Mutating a minibinder against ribose-5-phosphate isomerase B

The target, ribose-5-phosphate isomerase B: MKISIGSDHAGFQYKERITTYLRELKHDVVDFGTYNNDPSDDYPHYILPAAESVVKREAERVIVIGGSGNGEAIAANKVLGIRCALCWNDKSAKYARLHNNANALSLGQRMVSIEMALNIVQIWLETPFEGGRHQRRIEAIYRYESSLKRV

The starting binder: SERYRRDLRDAYADFADDLRMVARRTRQMGAHYRELAAALARVSPGSPRGRRLLSQMARVEEQAATFNGKVVPHHIRVFKDRLAAIEAAQ

Backbone model:
Amino acid sequence: MKISIGSDHAGFQYKERITTYLRELKHDVVDFGTYNNDPSDDYPHYILPAAESVVKREAERVIVIGGSGNGEAIAANKVLGIRCALCWNDKSAKYARLHNNANALSLGQRMVSIEMALNIVQIWLETPFEGGRHQRRIEAIYRYESSLKRV
Amino acid sequence: SERYRRDLRDAYADFADDLRMVARRTRQMGAHYRELAAALARVSPGSPRGRRLLSQMARVEEQAATFNGKVVPHHIRVFKDRLAAIEAAQ
């Protein structure tokens, strides 16, 4: 699977570890940054192009990582067509996929252990979307997004 | 119009900030690469330390390629699209 990944400085170490993990599993990973622990970085500089790669069909999914993961999830969700879920345990990862067809995952490096983060990634990659009534709800979001492009 | 001139000024100011970020990151990646290269010159490339340095250098090369090939063009495209929207509103 082709996966884009991005972080701010606070998520940098987990971004590097998750990139290695995904490549060991033979995924094609494109790392949008950040590239060091420099706290002067503004995370949208990296998160927005990474998320855009998914809606442009250059990647299938995107992972974004920060300290709490909240800012990264907020930024990613501003890209029309992204469904970014902030996940912190097995259940949140499962329902991000099962009920919400999340094409984007947000993680907080300060909020979960690396072992939990890797488990979340695995569940998020492996869990299928259930469809049905959940598809109707996702379509309502898309219709709202489409209406914002009109005056 | 005043709105047009303000919007144009804001678009250029935001892009100037983007370009300053691009310049800073480019310098940082270059400096890090040179530090790794200098460290590599002091060890055998086949040693465990030499292999780790080569791996780190390859990582910087990959990151630079993505930055220049995807991140920078994203910011240029956003700026161009913003200018086009400002012109269309005139």

All structures and binding changes described here are computed predictions, not measurements.

1. What does Phe67→Pro, in the binder's second helix, do to the starting design?

Prediction: The modelled interaction gets much weaker, so the starting design remains the incumbent, the best so far. Phe67 rests against target Tyr35, whereas the variant cannot be placed reliably on the target. Proline removes the aromatic ring and probably also distorts the helix.

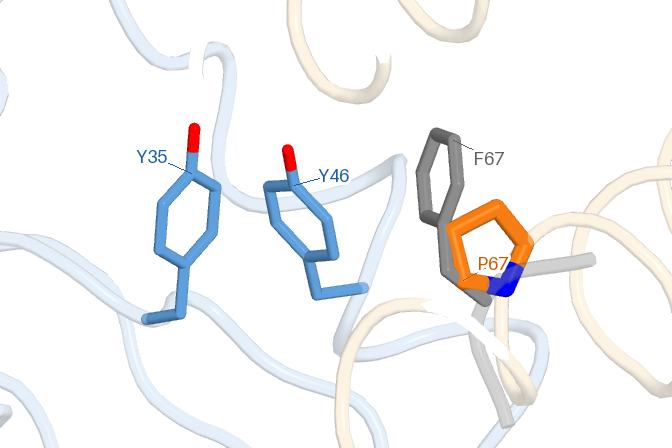
Phe67→Pro with target Tyr35 and Tyr46; the old side chain is gray, the new one orange and the target's residues blue. Each close-up shows one of several predicted models, with close polar atoms joined by dashes; the discussion ignores those that don't recur across predictions.

2. How does Lys70→Glu, further along that helix, fare?

Prediction: Predicted binding is reduced. Lys70 lies against target Val30 and Phe32 and forms a salt bridge with target Glu58. Glutamate keeps the Phe32 contact but loses Val30, and its negative charge probably repels Glu58.

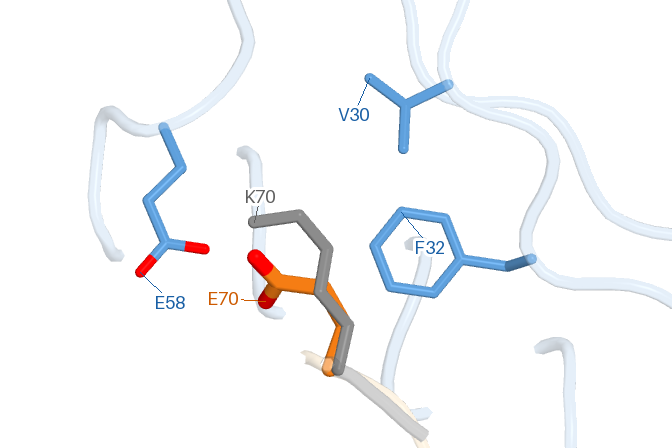
Lys70→Glu with target Val30, Phe32 and Glu58.

3. What follows from Thr66→Lys/His74→Trp, both in the second helix?

Prediction: Predicted binding is sharply reduced. In the incumbent, Thr66 touches target Phe32, while His74 meets target Leu48 and Pro49 and hydrogen-bonds to target Glu52. The variant has no dependable bound arrangement. Either larger side chain might fit poorly, but their effects cannot be separated.

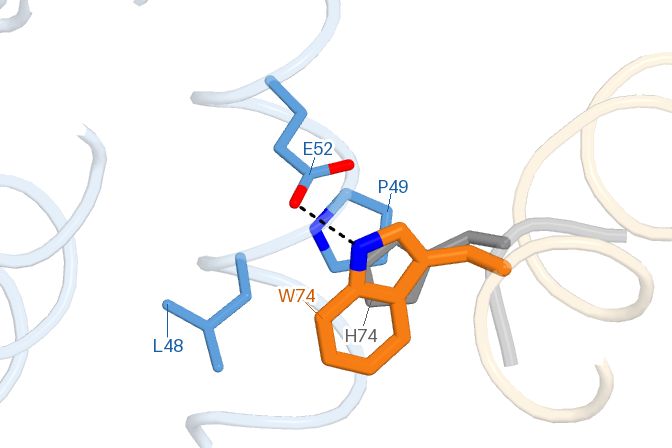
His74→Trp with target Leu48, Pro49 and Glu52.

4. What happens with Lys70→Tyr?

Prediction: The modelled interaction weakens. Tyrosine still touches target Phe32, but gives up target Val30 and the salt bridge to Glu58. Elsewhere, binder Val71 loses Phe32 and binder Arg25 gains contact with target Tyr46. A neutral ring seems a poor substitute for lysine's long, charged arm.

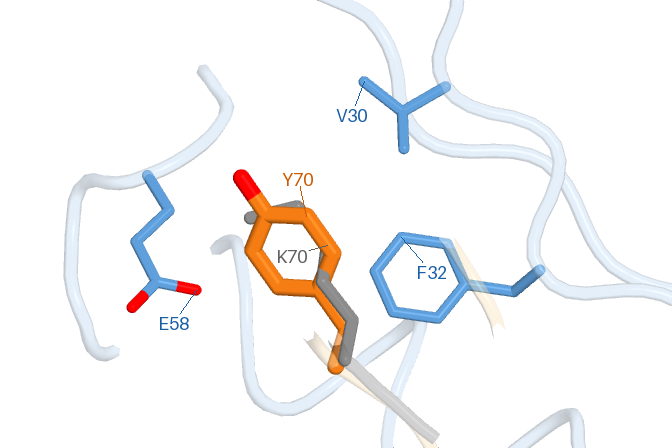
Lys70→Tyr beside target Val30, Phe32 and Glu58.

5. What does His74→Asn do on its own?

Prediction: It greatly reduces predicted binding. The model finds no convincing placement for this binder. Asparagine can form hydrogen bonds, but it is smaller than histidine and may be unable to cover target Leu48 and Pro49 as the ring does.

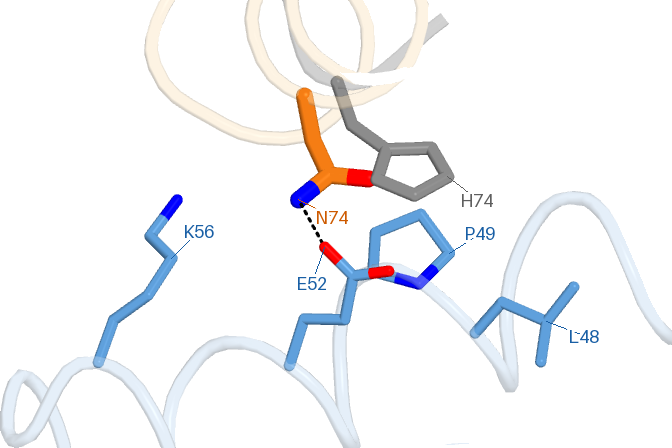
His74→Asn with target Leu48, Pro49, Glu52 and Lys56.

6. How does Lys70→Thr compare with the incumbent?

Prediction: Its modelled interaction is far weaker. No trustworthy complex emerges, so new contacts cannot be read. Threonine is short and uncharged, cannot replace the salt bridge to target Glu58, and branches near the backbone in a way that may suit the helix poorly.

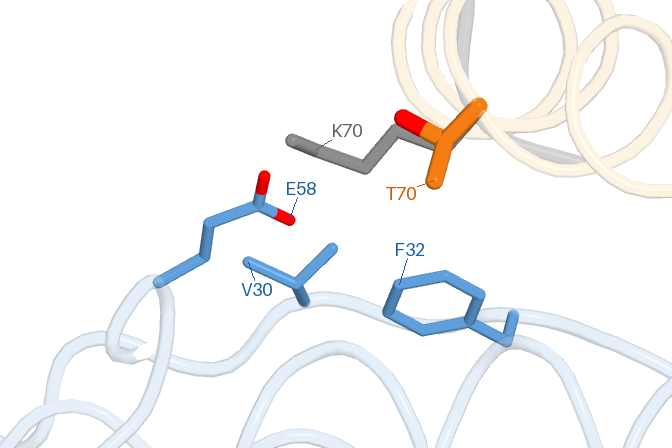
Lys70→Thr near target Val30, Phe32 and Glu58.

7. What comes of Lys70→Leu/Arg77→Gln in the second helix?

Prediction: The pair reduces predicted binding. Leucine retains target Phe32 but not Val30 or Glu58, and binder Thr66 slips off Phe32. Arg77 forms a salt bridge with target Glu52 while sitting near the like charge of target Lys56; glutamine makes no lasting contact. The lost salt bridges plausibly outweigh any relief from repulsion, though neither mutation is tested alone.

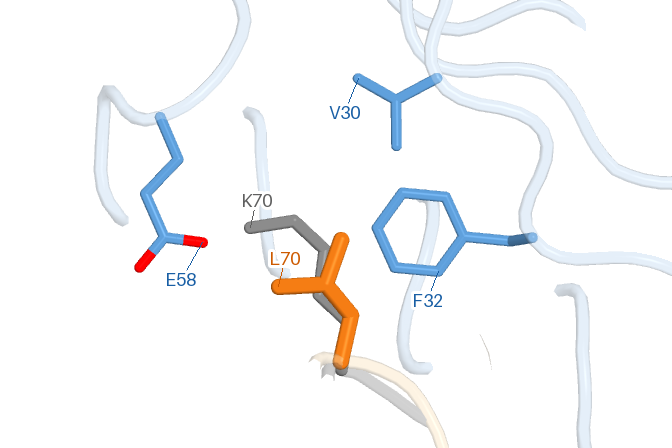
Lys70→Leu with target Val30, Phe32 and Glu58.

8. What is the effect of Met21→Phe, in the first helix?

Prediction: Predicted binding is improved, and this variant becomes the incumbent. Methionine touches only target His45, whereas phenylalanine reaches its neighbor Tyr46 too. Binder Met29 also comes into contact with target Tyr35. A broad, nonpolar ring appears to complement the target's adjacent rings.

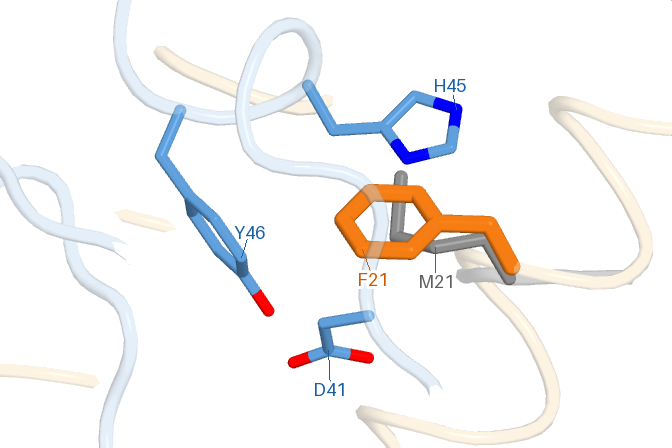
Met21→Phe with target Asp41, His45 and Tyr46.

9. And Phe21→Val at the same position?

Prediction: The modelled interaction gets weaker, so Phe21 stays. Valine only grazes target His45 and no longer reaches Tyr46, which suggests it is too short for this site. A new hydrogen bond from binder Gln28 to target Asn36 does not make up the difference.

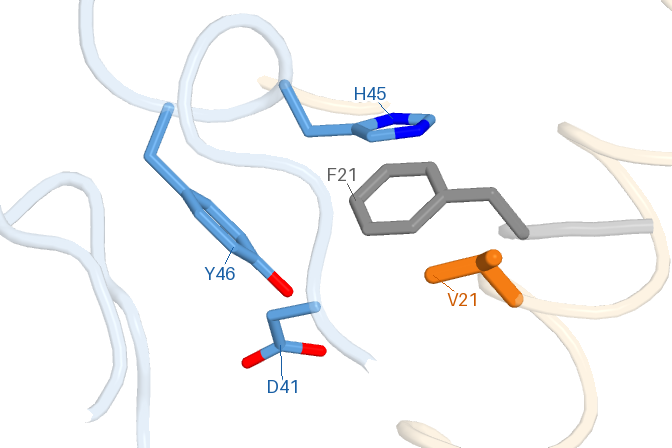
Phe21→Val beside target Asp41, His45 and Tyr46.

10. How does Arg24→Lys/Val71→Asn, one mutation in each helix, perform?

Prediction: Predicted binding is reduced. Lys24 preserves arginine's salt bridge to target Asp38 and hydrogen bond to target Ser40, but loses the bridge to Asp41. Asn71 trades nonpolar contact with target Phe32 for a hydrogen bond to its backbone. Hydrogen bonds also vanish between binder Arg25 and target Thr34, and between binder His75 and the backbone of target His45. Either mutation could be responsible.

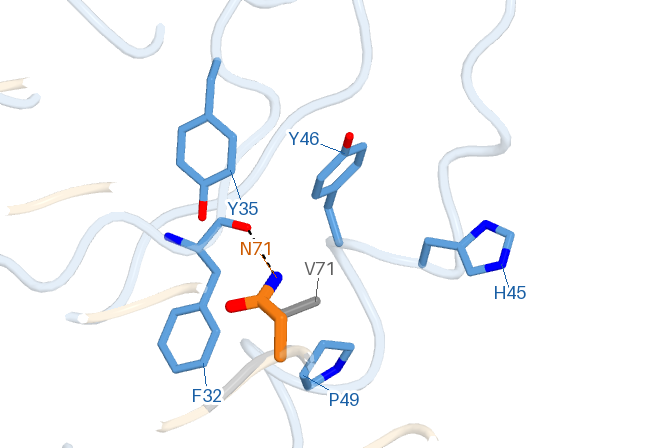
Val71→Asn with target Phe32, Tyr35, His45, Tyr46 and Pro49.

11. What about Arg25→Lys, in the first helix?

Prediction: The modelled interaction gets stronger, and Lys25 joins Phe21 in the incumbent. Lysine keeps the salt bridges to target Asp38 and Asp41 and the hydrogen bond to target Asn36, while dropping those to Thr34 and Tyr46. Binder Gln28 gains a hydrogen bond to Asn36. The positive charge still suits this acidic loop, but the contacts do not clearly explain the gain.

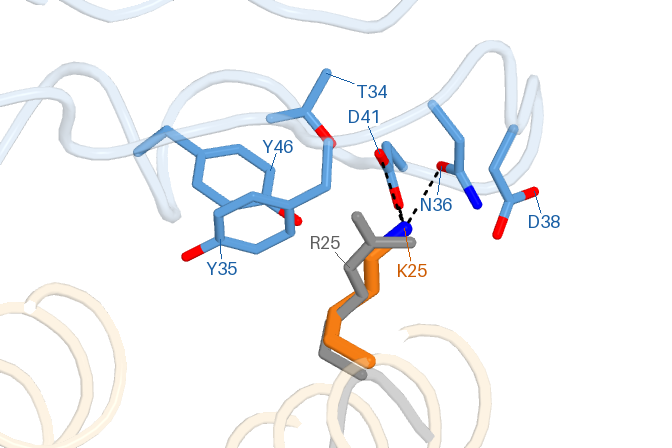
Arg25→Lys with target Thr34, Tyr35, Asn36, Asp38, Asp41 and Tyr46.

12. What results from Leu54→Arg, in the second helix?

Prediction: Predicted binding is essentially unchanged, and the incumbent keeps Leu54. Neither side chain has a persistent contact with the target, which probably explains why so large a chemical change matters so little.

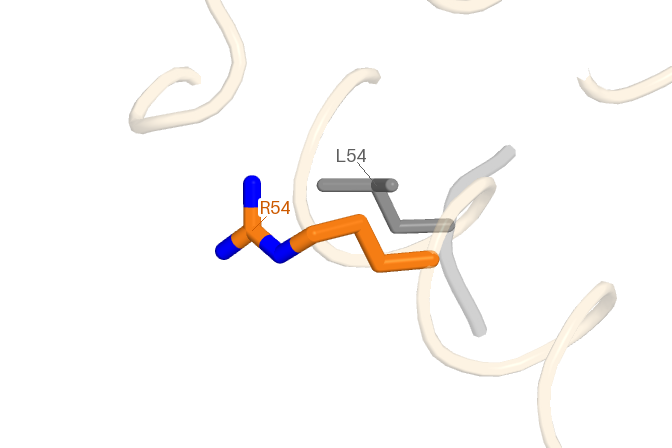
Leu54→Arg, with no target residue near enough to draw.

13. Where does Thr66→Val/His74→Lys lead?

Prediction: To a weaker modelled interaction. Val66 adds target Val30 and Asp31 to its Phe32 contact. Lys74 stays against target Leu48, Pro49 and Glu52, turning the hydrogen bond with Glu52 into a salt bridge. Meanwhile binder Lys70 loses Val30, binder Val71 shifts from Phe32 to Pro49, and target His45 loses its hydrogen bond with binder Asp18 while gaining one with binder His75. These rearrangements may outweigh the local gains; neither mutation can be singled out.

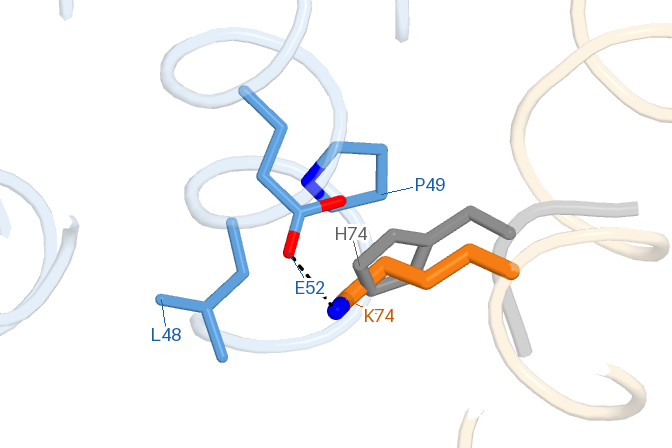
His74→Lys with target Leu48, Pro49 and Glu52.

14. What does Ala23→Pro/His74→Phe bring?

Prediction: Predicted binding is improved, and both mutations enter the incumbent. Phe74 lies against target Leu48, Pro49 and Glu52 without histidine's hydrogen bond, and binder Lys25 gains a hydrogen bond to target Thr34. Binder position 23, in the first helix, has no sustained target contact before or after. A nonpolar ring plausibly suits the Leu48 and Pro49 patch, but an indirect effect of the proline cannot be excluded.

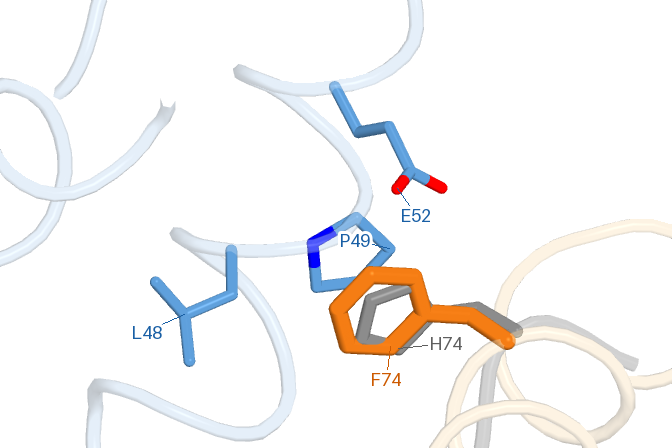
His74→Phe beside target Leu48, Pro49 and Glu52.

15. How does the design respond to Gln28→Ala, in the first helix?

Prediction: The modelled interaction stays about the same, and Gln28 is retained. Glutamine hydrogen-bonds to target Asn36 and Asp38, whereas alanine merely brushes Asn36. Binder Gln63 also loses its hydrogen bond to target Asp31. These bonds seem to contribute little, perhaps because water can replace them.

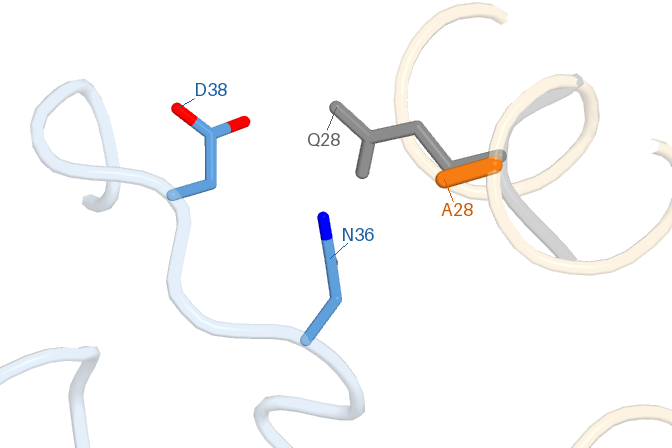
Gln28→Ala with target Asn36 and Asp38.

16. What happens with Phe21→Tyr/Gln63→Val, which alters both helices?

Prediction: Predicted binding is greatly reduced. Tyr21 keeps target His45 but loses Tyr46. Val63 touches target Asp31 and Tyr35 but lacks glutamine's hydrogen bond to Asp31, and binder Val71 gains contact with target Pro49. The added hydroxyl may displace the ring, or valine may suit the acidic neighbor poorly; the variant does not distinguish these possibilities.

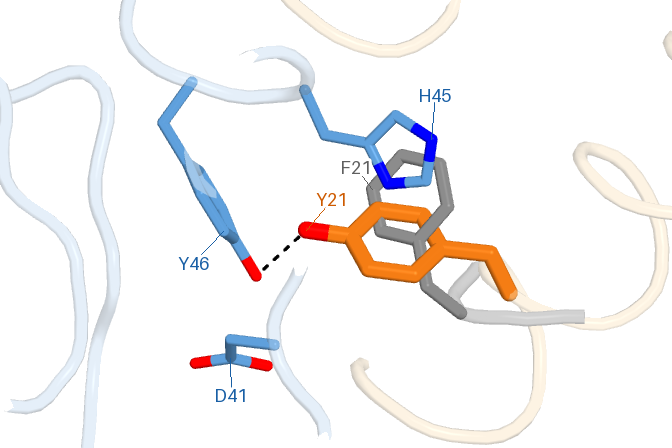
Phe21→Tyr with target Asp41, His45 and Tyr46.

17. How does Lys70→Glu/Phe74→Gly fare?

Prediction: The modelled interaction becomes much weaker. Glu70 again keeps target Phe32, loses Val30 and faces the like charge of target Glu58. Glycine abandons target Leu48 and Pro49 and scarcely reaches Glu52. Lys70→Glu alone costs less in the starting design, which suggests that removing the ring adds to the damage.

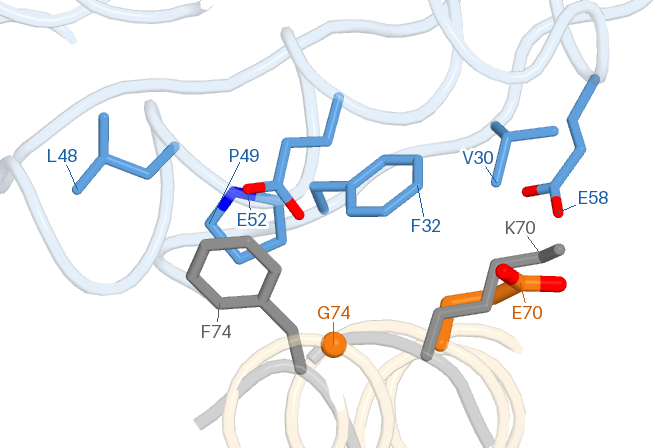
Lys70→Glu/Phe74→Gly with target Val30, Phe32, Leu48, Pro49, Glu52 and Glu58.

18. What is the effect of Phe67→Tyr?

Prediction: Predicted binding is reduced. Tyrosine keeps the contact with target Tyr35 and hydrogen-bonds to target His45. Binder His75 also gains a hydrogen bond to His45, but binder Asp18 loses its own, and binder Phe21 exchanges target Tyr46 for Asp42. The hydroxyl seems to unsettle a favorable arrangement around His45.

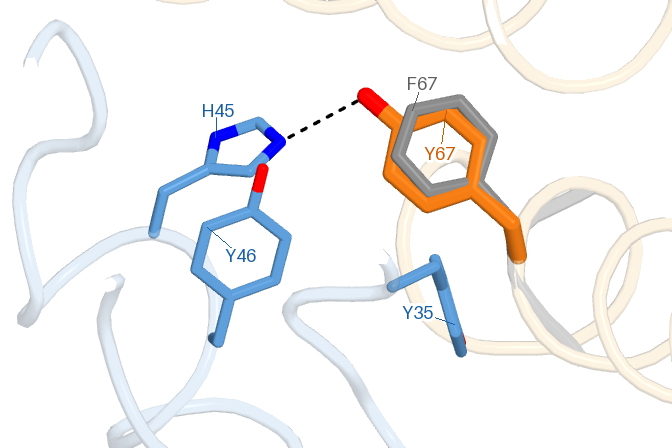
Phe67→Tyr with target Tyr35, His45 and Tyr46.

The best design overall is variant 14, carrying Met21→Phe/Ala23→Pro/Arg25→Lys/His74→Phe. Its predicted binding is greatly improved over the start, and its interface is modelled with confidence.

Its sequence: SERYRRDLRDAYADFADDLRFVPRKTRQMGAHYRELAAALARVSPGSPRGRRLLSQMARVEEQAATFNGKVVPFHIRVFKDRLAAIEAAQ

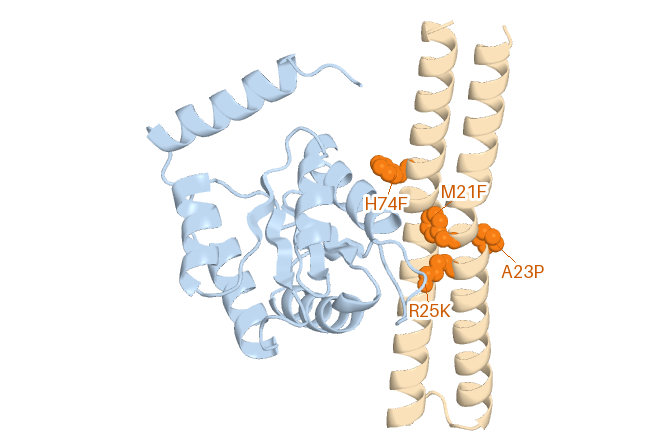
The whole final complex, with the target pale blue, the binder pale orange and side chains that differ from the start as orange spheres.

What does this target want from a binder? On the binder's first helix, the predictions favor phenylalanine at 21, against target His45 and Tyr46, with Arg24 and Lys25 facing target Asp38 and Asp41. On the second, they favor Phe67 against target Tyr35, Lys70 spanning target Val30, Phe32 and Glu58, and Phe74 over target Leu48 and Pro49, although Phe74 is tested only alongside Pro23. The best design also keeps Thr66 and Val71 on target Phe32 and Arg77 paired with target Glu52. Binder positions 28 and 54 tolerate the mutations tried.

The predictions disfavor proline or tyrosine at binder position 67, neutral or acidic residues at 70, and small side chains at 21 or 74. They also caution against adding a hydrogen bond or salt bridge at the expense of existing contacts, such as that between binder Asp18 and target His45.